The surface covered by the nanobody was a patch of exposed β-strands and an adjoining loop, bordered by helices, on an XVIPCD domain-containing protein from Xanthomonas campestris pv. translucens. All structures and rankings described here were computed, and none was checked by experiment.

Target sequence: MHQQCVAGTQALDRQLGRSPDAASACMAASLTDLAARSGLERVDRVLLSEGGRNAQAGERVFVVQGDPKDPDHRWAQMPTDEAVHTPVAQSFERLAEFDQQQALAQTQQAAMQQEVQQQAQRQGAV

Starting nanobody: QVQLVESGGGLVQVGGSLRLSCVVSGSISDNYFAGWYRQAPGKRREMVADIADDGISGYAGSVKGRFTISRDNAKKTSYLQMNNVKPEDTGVYYCRLQNPPIYWGQGTQVTVSS

Modelled complex:
Amino acid sequence: MHQQCVAGTQALDRQLGRSPDAASACMAASLTDLAARSGLERVDRVLLSEGGRNAQAGERVFVVQGDPKDPDHRWAQMPTDEAVHTPVAQSFERLAEFDQQQALAQTQQAAMQQEVQQQAQRQGAV
Amino acid sequence: QVQLVESGGGLVQVGGSLRLSCVVSGSISDNYFAGWYRQAPGKRREMVADIADDGISGYAGSVKGRFTISRDNAKKTSYLQMNNVKPEDTGVYYCRLQNPPIYWGQGTQVTVSS
């Protein structure tokens, strides 16, 4: 996912006539964390707001999974200013913490399901 | 178990107004994105409007300036205010939520008559 956010950010820089810089690296890391927290499995596009989303042009940055014309696409967004100013290390720290929390939650859910099944077997419930 | 219940569809005259509502039933946090899509006969389902959890909204070019999406998180409801409707706005309107999973309503018919 991070490499896709890097590629999307590089495409955005080219579109704007910019060279990649430290802000580009911060954005790619921030968008990786955003996409993961929003339940995206991949990032196919990185876009800026165009001024039709009650935000000024460039004020928000978007990540998109799939084709925007496909009703099953997914999207997420954050303030551009936050994306370019959040340190890369901080974004990956937050992502690592999120991934750890998700793994723990899945383990706890599986344990709860097993305990419910064992209680049903002891009580003879069908 | 999240369910979407659409209402407000019906017959409306050209140039008229209609408000669609989508009520979310079940337990869901307020961090979902809401949207309205429509499908005209013989066409694919297309985006009309969407709104993020923080209120940032977007519109298809064909409805910009005429339609407004909004949300009321206390009521778990999204709205599509349709003003100055045109015959090409006729179709089935679906509400869509993105949490992590995507949820769809069953659709509500909007018919614009001359």

Residues were numbered sequentially along each chain, without an antibody numbering scheme. In the starting model, the binder's CDR2 lay near the target's Asn54, Arg60, Trp75 and Gln77, while CDR3 followed the target from Pro71 to Trp75. Every swap was made in the binder, and each mutant was compared with the parent sequence, meaning the best design up to that point.

The first mutant combined alanine 52 to arginine, aspartate 54 to serine, proline 101 to phenylalanine and isoleucine 102 to methionine, and it ranked far lower. In the parent, Ala52 of CDR2 sat against the target's Trp75 and Gln77, and Asp54 formed a salt bridge with Arg60 and a hydrogen bond to Gln77. In CDR3, Pro101 grazed the target's Arg74, and Ile102 rested on Asp72 and Arg74. The mutant could not be placed reliably, and no single swap could be blamed.

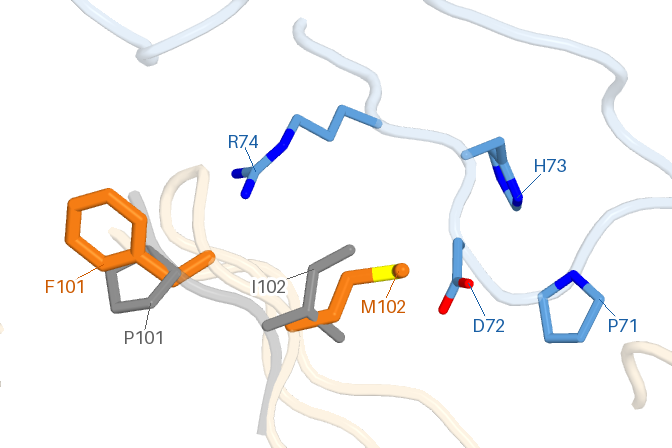
Isoleucine 102 to methionine and proline 101 to phenylalanine, laid onto the parent's pose near target Asp72 and Arg74, with old side chains gray, new ones orange and target residues blue. Throughout, dashed lines are the polar contacts of just the one model drawn; the text counts only contacts that most of the models share.

Proline 101 to isoleucine, made alone, ranked far lower and left the binding mode uncertain. The proline's faint contact with the target's Arg74 did not explain so large a drop. A bulkier, branched residue may have been hard to fit into this part of CDR3.

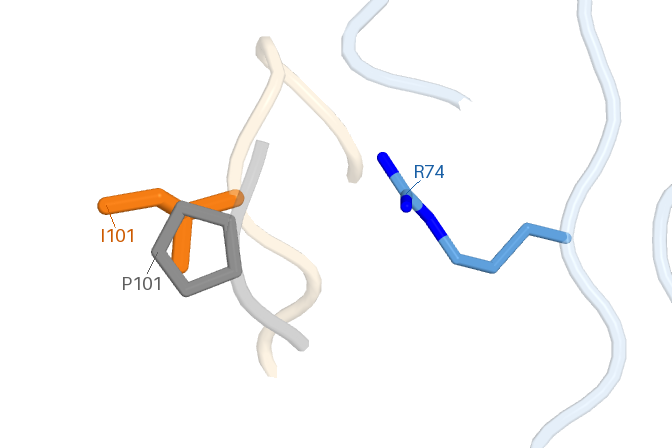
Proline 101 to isoleucine beside target Arg74.

Aspartate 50 to glutamate, in CDR2, ranked lower. The longer side chain kept the aspartate's contact with the target's Trp75 and reached far enough to hydrogen-bond to His73. The contacts thus gave no reason for the decline, and an added hydrogen bond did not guarantee a better design.

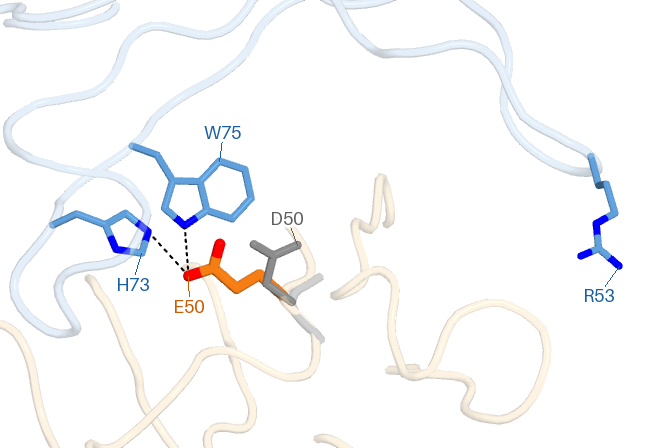
Aspartate 50 to glutamate among target Arg53, His73 and Trp75.

A mutant carrying aspartate 54 to glutamate, serine 57 to tyrosine, arginine 96 to tyrosine and isoleucine 102 to leucine ranked far lower, with no dependable model of the complex. The parent's Arg96, in CDR3, had hydrogen-bonded to the backbone of the target's Pro71 and His73, an arrangement tyrosine would be unlikely to reproduce. The swaps also lengthened the acid facing the target's Arg60, altered the side chain on Asp72 and Arg74, and enlarged Ser57, whose backbone had bonded to the target's Asn54.

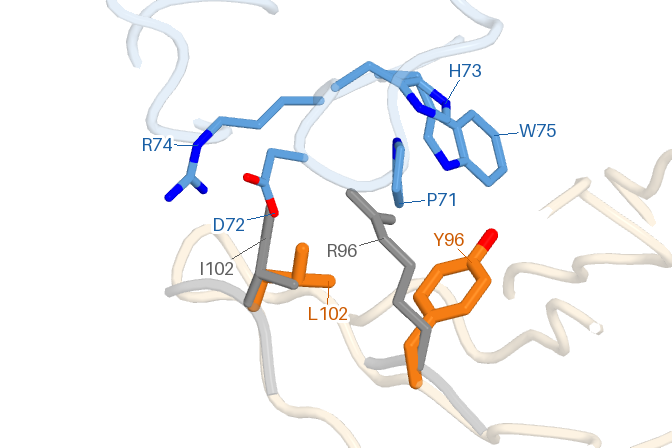
Arginine 96 to tyrosine and isoleucine 102 to leucine, laid onto the parent's pose along target Pro71 to Trp75.

Phenylalanine 33 to tryptophan, serine 57 to tryptophan, arginine 96 to serine and glutamine 98 to glutamate together ranked far lower. Phe33 of CDR1 had covered the target's Trp75 and Ala76, while Gln98 of CDR3 had lain along Arg74 and hydrogen-bonded to the Trp75 backbone. No trustworthy pose emerged. Added bulk and the removal of hydrogen-bond donors at 96 and 98 were both plausible causes.

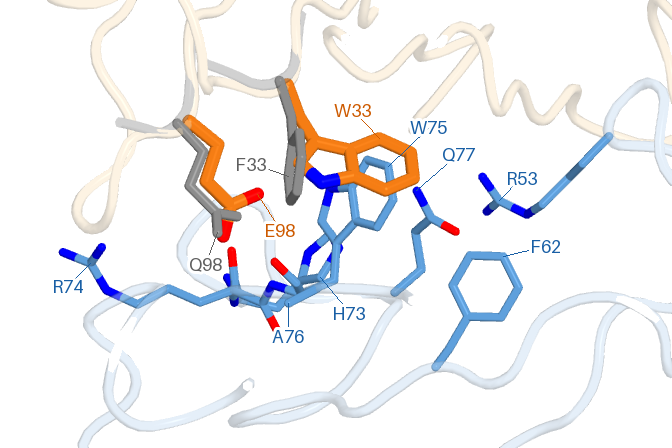
Glutamine 98 to glutamate and phenylalanine 33 to tryptophan, laid onto the parent's pose near target Arg74, Trp75, Ala76 and Gln77.

Phenylalanine 33 to tyrosine, isoleucine 56 to phenylalanine and asparagine 99 to glycine gave a mutant that ranked higher and became the parent sequence. Tyr33 stayed on the target's Trp75 and Ala76, and also met Gln77, hydrogen-bonding to its backbone. In CDR2, Ile56 had touched the target's Asn54 and Arg60, whereas Phe56 lay on Arg60, Phe62 and Gln77, where a flat ring could suit both the arginine and the aromatic neighbour. Position 99 only brushed the target's Ser38 before and after, and the binder's Gly55 lost its backbone bond to Asn54. The gain probably came from positions 33 and 56, although neither swap was isolated.

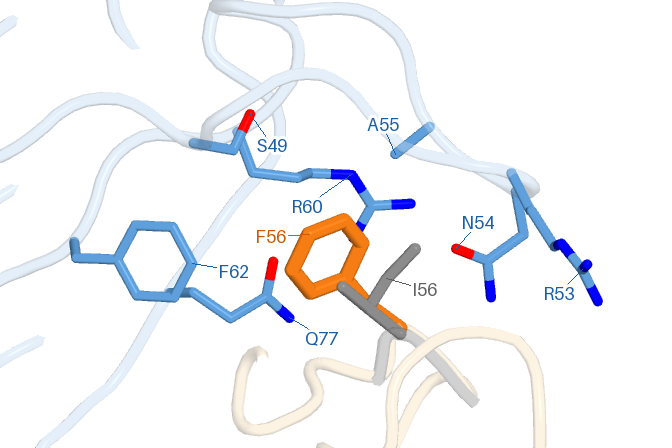
Isoleucine 56 to phenylalanine near target Asn54, Arg60, Phe62 and Gln77.

With phenylalanine 56 to tyrosine, the ranking was essentially unchanged. The ring retained the target's Arg60, Phe62 and Gln77 and additionally touched Ala55. The hydroxyl appeared to be tolerated without helping, and the parent kept its phenylalanine.

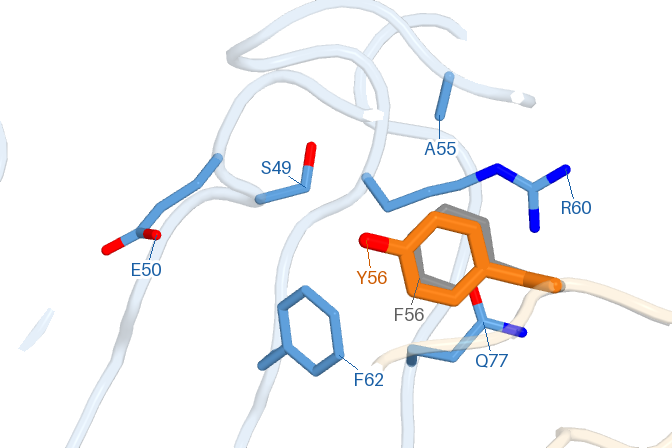
Phenylalanine 56 to tyrosine with target Ala55, Arg60, Phe62 and Gln77.

Arginine 96 to serine, on its own, ranked far lower, and the model no longer settled on a clear pose. Arginine's long side chain and guanidinium group had bridged the backbone of the target's Pro71 and His73, which serine was presumably too short to reach. This suggested that Arg96 anchored the binder to the target loop.

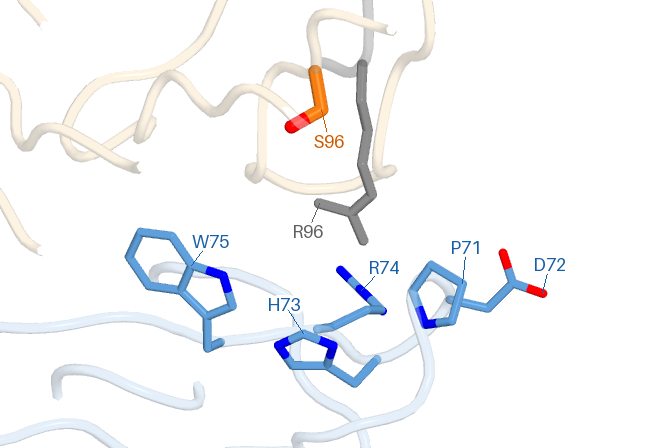
Arginine 96 to serine facing target Pro71, Asp72 and His73.

The combination of alanine 52 to serine, arginine 96 to glutamine, glutamine 98 to tryptophan and isoleucine 102 to glutamine ranked far lower and produced no credible placement. It altered the binder's contacts along the target from Pro71 to Gln77, including the backbone hydrogen bonds made by Arg96 and Gln98. Losing the arginine might have been sufficient, since glutamine is shorter and uncharged, but the other swaps could also have contributed.

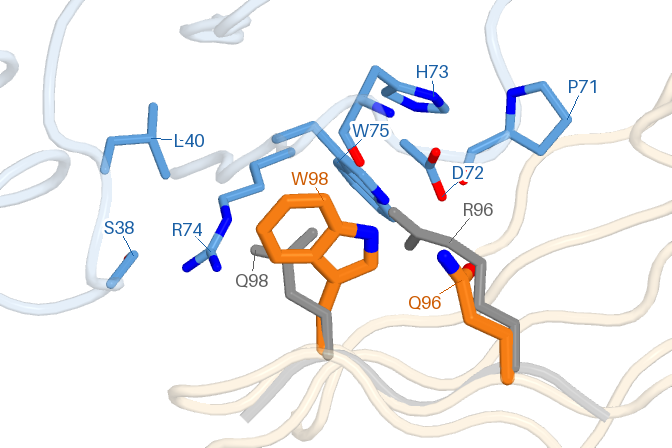
Glutamine 98 to tryptophan and arginine 96 to glutamine, laid onto the parent's pose near target Ser38 and Pro71 to Trp75.

Alanine 52 to isoleucine, aspartate 53 to serine, aspartate 54 to proline and proline 101 to methionine also ranked far lower as a set, leaving the pose unresolved. Asp53 of CDR2 had only skimmed the target's Gln77. Likelier liabilities were the loss of the acid paired with Arg60, extra bulk against Trp75 and Gln77, and another large side chain at binder position 101.

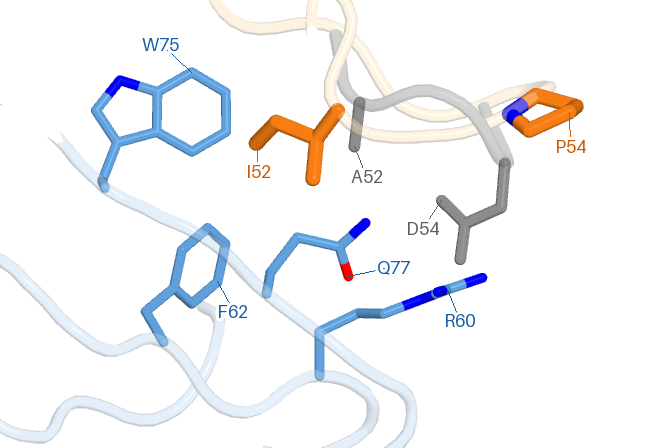
Alanine 52 to isoleucine and aspartate 54 to proline beside target Arg60, Phe62, Trp75 and Gln77.

Glycine 58 to leucine ranked higher and was carried forward. The glycine, in CDR2, had made no consistent contact, whereas leucine settled against the target's Phe62 and Trp75. The benefit belonged to this swap alone and most likely arose from covering these aromatic rings with a hydrophobic side chain.

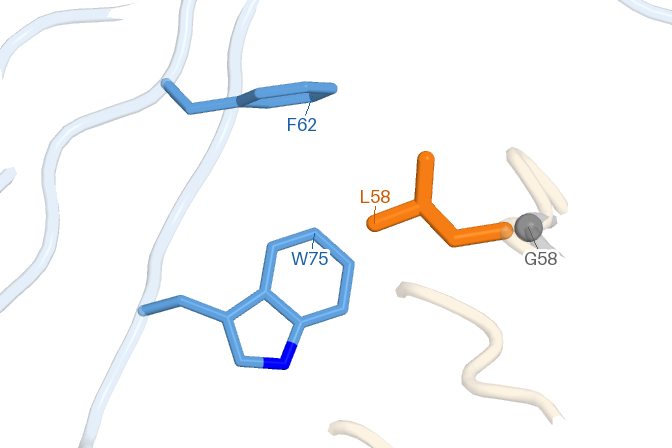
Glycine 58 to leucine with target Phe62 and Trp75.

When aspartate 54 to serine, phenylalanine 56 to leucine and proline 100 to serine were combined, the mutant ranked far lower. Ser54 preserved the hydrogen bond to the target's Gln77 but not the salt bridge to Arg60, and Leu56 touched the same residues as the ring had. In CDR3, Ser100 lost the backbone hydrogen bond that proline had made to the target's Arg74. The binder's Asp50 gained a hydrogen bond to Trp75, while Tyr33 stopped packing against Gln77 and framework Arg45 left Pro71. The missing salt bridge and backbone bond were reasonable, though unproven, explanations.

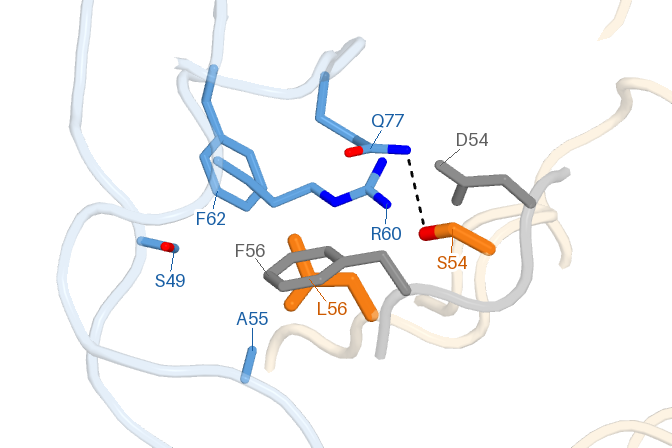
Phenylalanine 56 to leucine and aspartate 54 to serine near target Arg60, Phe62 and Gln77.

Phenylalanine 56 to glutamate ranked far lower. Glutamate still lay against the target's Arg60, Phe62 and Gln77, but formed no salt bridge with the arginine. Elsewhere, the binder's Tyr37 gained a hydrogen bond to His73 and Ala52 regained contact with Trp75, while Tyr33 lost its packing on Gln77. The site seemed to prefer a nonpolar face to a carboxylate, which is costly to strip of water.

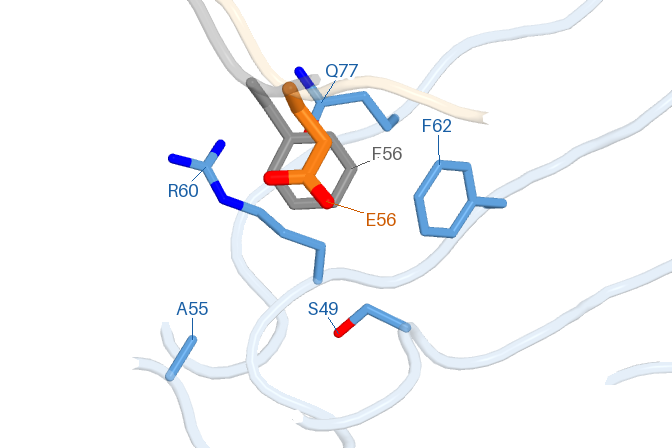
Glutamate in place of phenylalanine 56, with target Arg60, Phe62 and Gln77.

Aspartate 53 to proline ranked about level with the parent and was not retained. Its marginal contact with the target's Gln77 disappeared, as did the packing of binder Tyr33 on Gln77 and Arg45 on Pro71, while the binder's Asn31 gained a hydrogen bond to the backbone of target Arg37. The acid at 53 evidently contributed little.

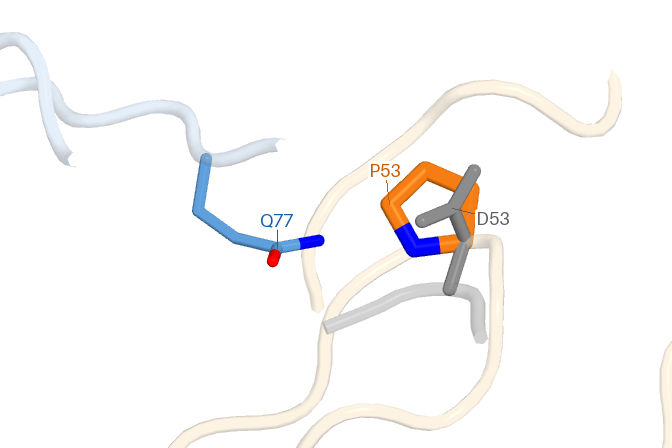
Aspartate 53 to proline next to target Gln77.

Alanine 52 to arginine, now as a single swap, ranked far lower and yielded no reliable complex. The alanine's methyl group had fitted against the target's Gln77. Arginine probably crowded that space and brought a positive charge near the target's Arg60.

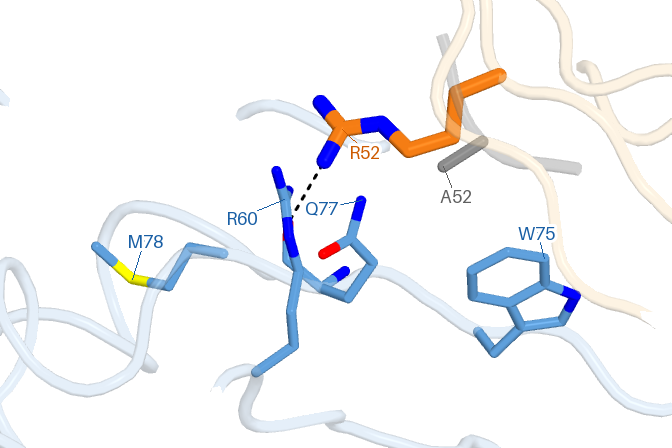
Alanine 52 to arginine among target Arg60, Trp75, Gln77 and Met78.

Serine 57 to threonine, proline 100 to leucine, proline 101 to glycine and isoleucine 102 to leucine together ranked higher, giving a new parent sequence. Position 57 had no stable contact before or after. Leu100 kept the backbone hydrogen bond to the target's Arg74, Gly101 still only grazed that residue, and Leu102 rested on Asp72 but no longer on Arg74. New hydrogen bonds joined the binder's Gln98 to the backbone of target Ser38 and its Trp104 to Asp72, although Tyr33 gave up its packing on Gln77. Replacing both prolines may have let CDR3 adjust without adding bulk at 101, but no individual swap could be credited.

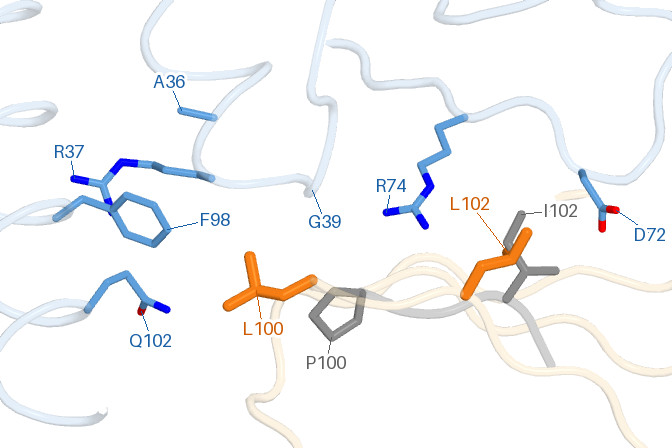
Proline 100 to leucine and isoleucine 102 to leucine near target Arg37, Asp72, Arg74 and Phe98.

Tyrosine 33 to aspartate, aspartate 54 to leucine, leucine 100 to isoleucine and glycine 101 to proline jointly ranked far lower, with no convincing pose. The swaps removed the ring over the target's Trp75 and Ala76 and the acid that engaged Arg60 and Gln77. They may also have stiffened CDR3 beside Arg74, and these effects could not be separated.

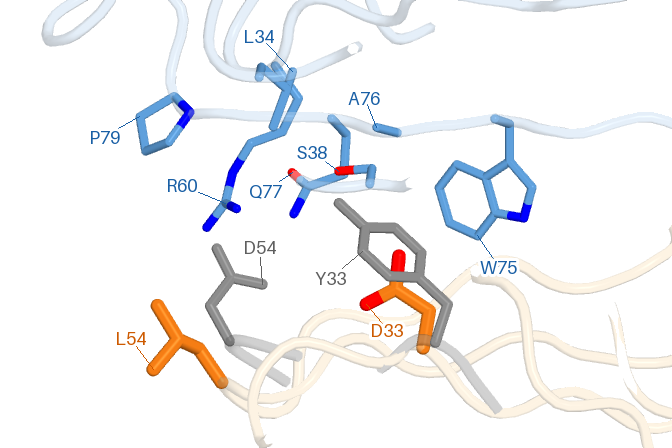
Tyrosine 33 to aspartate and aspartate 54 to leucine, laid onto the parent's pose near target Arg60, Trp75, Ala76 and Gln77.

The best design overall carried Tyr33, Phe56, Thr57, Leu58, Gly99, Leu100, Gly101 and Leu102. It ranked far higher than the starting nanobody, and its interface was predicted with confidence.

Final nanobody: QVQLVESGGGLVQVGGSLRLSCVVSGSISDNYYAGWYRQAPGKRREMVADIADDGFTLYAGSVKGRFTISRDNAKKTSYLQMNNVKPEDTGVYYCRLQGLGLYWGQGTQVTVSS

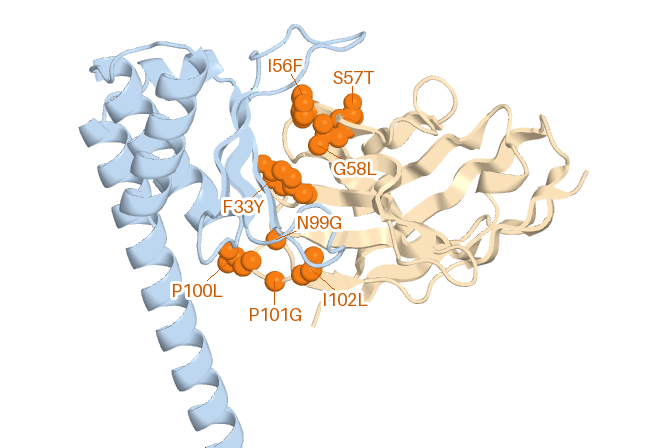
The final complex, with the target pale blue, the binder pale orange and side chains that differ from the start as orange spheres.

Taken together, the predictions favored nonpolar cover for the target's strands, supported by well-placed polar groups. The cover came from binder Tyr33 over Trp75 and Ala76, phenylalanine or tyrosine at 56 against Arg60, Phe62 and Gln77, and Leu58 on Phe62 and Trp75. Among polar residues, the evidence was strongest for Arg96, which held the backbone of the target's Pro71 and His73. The models also favored keeping Asp54 opposite Arg60 and Gln98 bonded to the Ser38 and Trp75 backbone, although neither was changed in isolation. The binder's Tyr37, Arg45 and Trp104 surrounded the target's Pro71, and its Leu100 backbone bonded to Arg74. Small residues appeared to suit the binder at 52 (alanine) and 101 (glycine or proline). The predictions argued against bulk at those positions, an acid at 56, lengthening Asp50 to glutamate and giving up Arg96.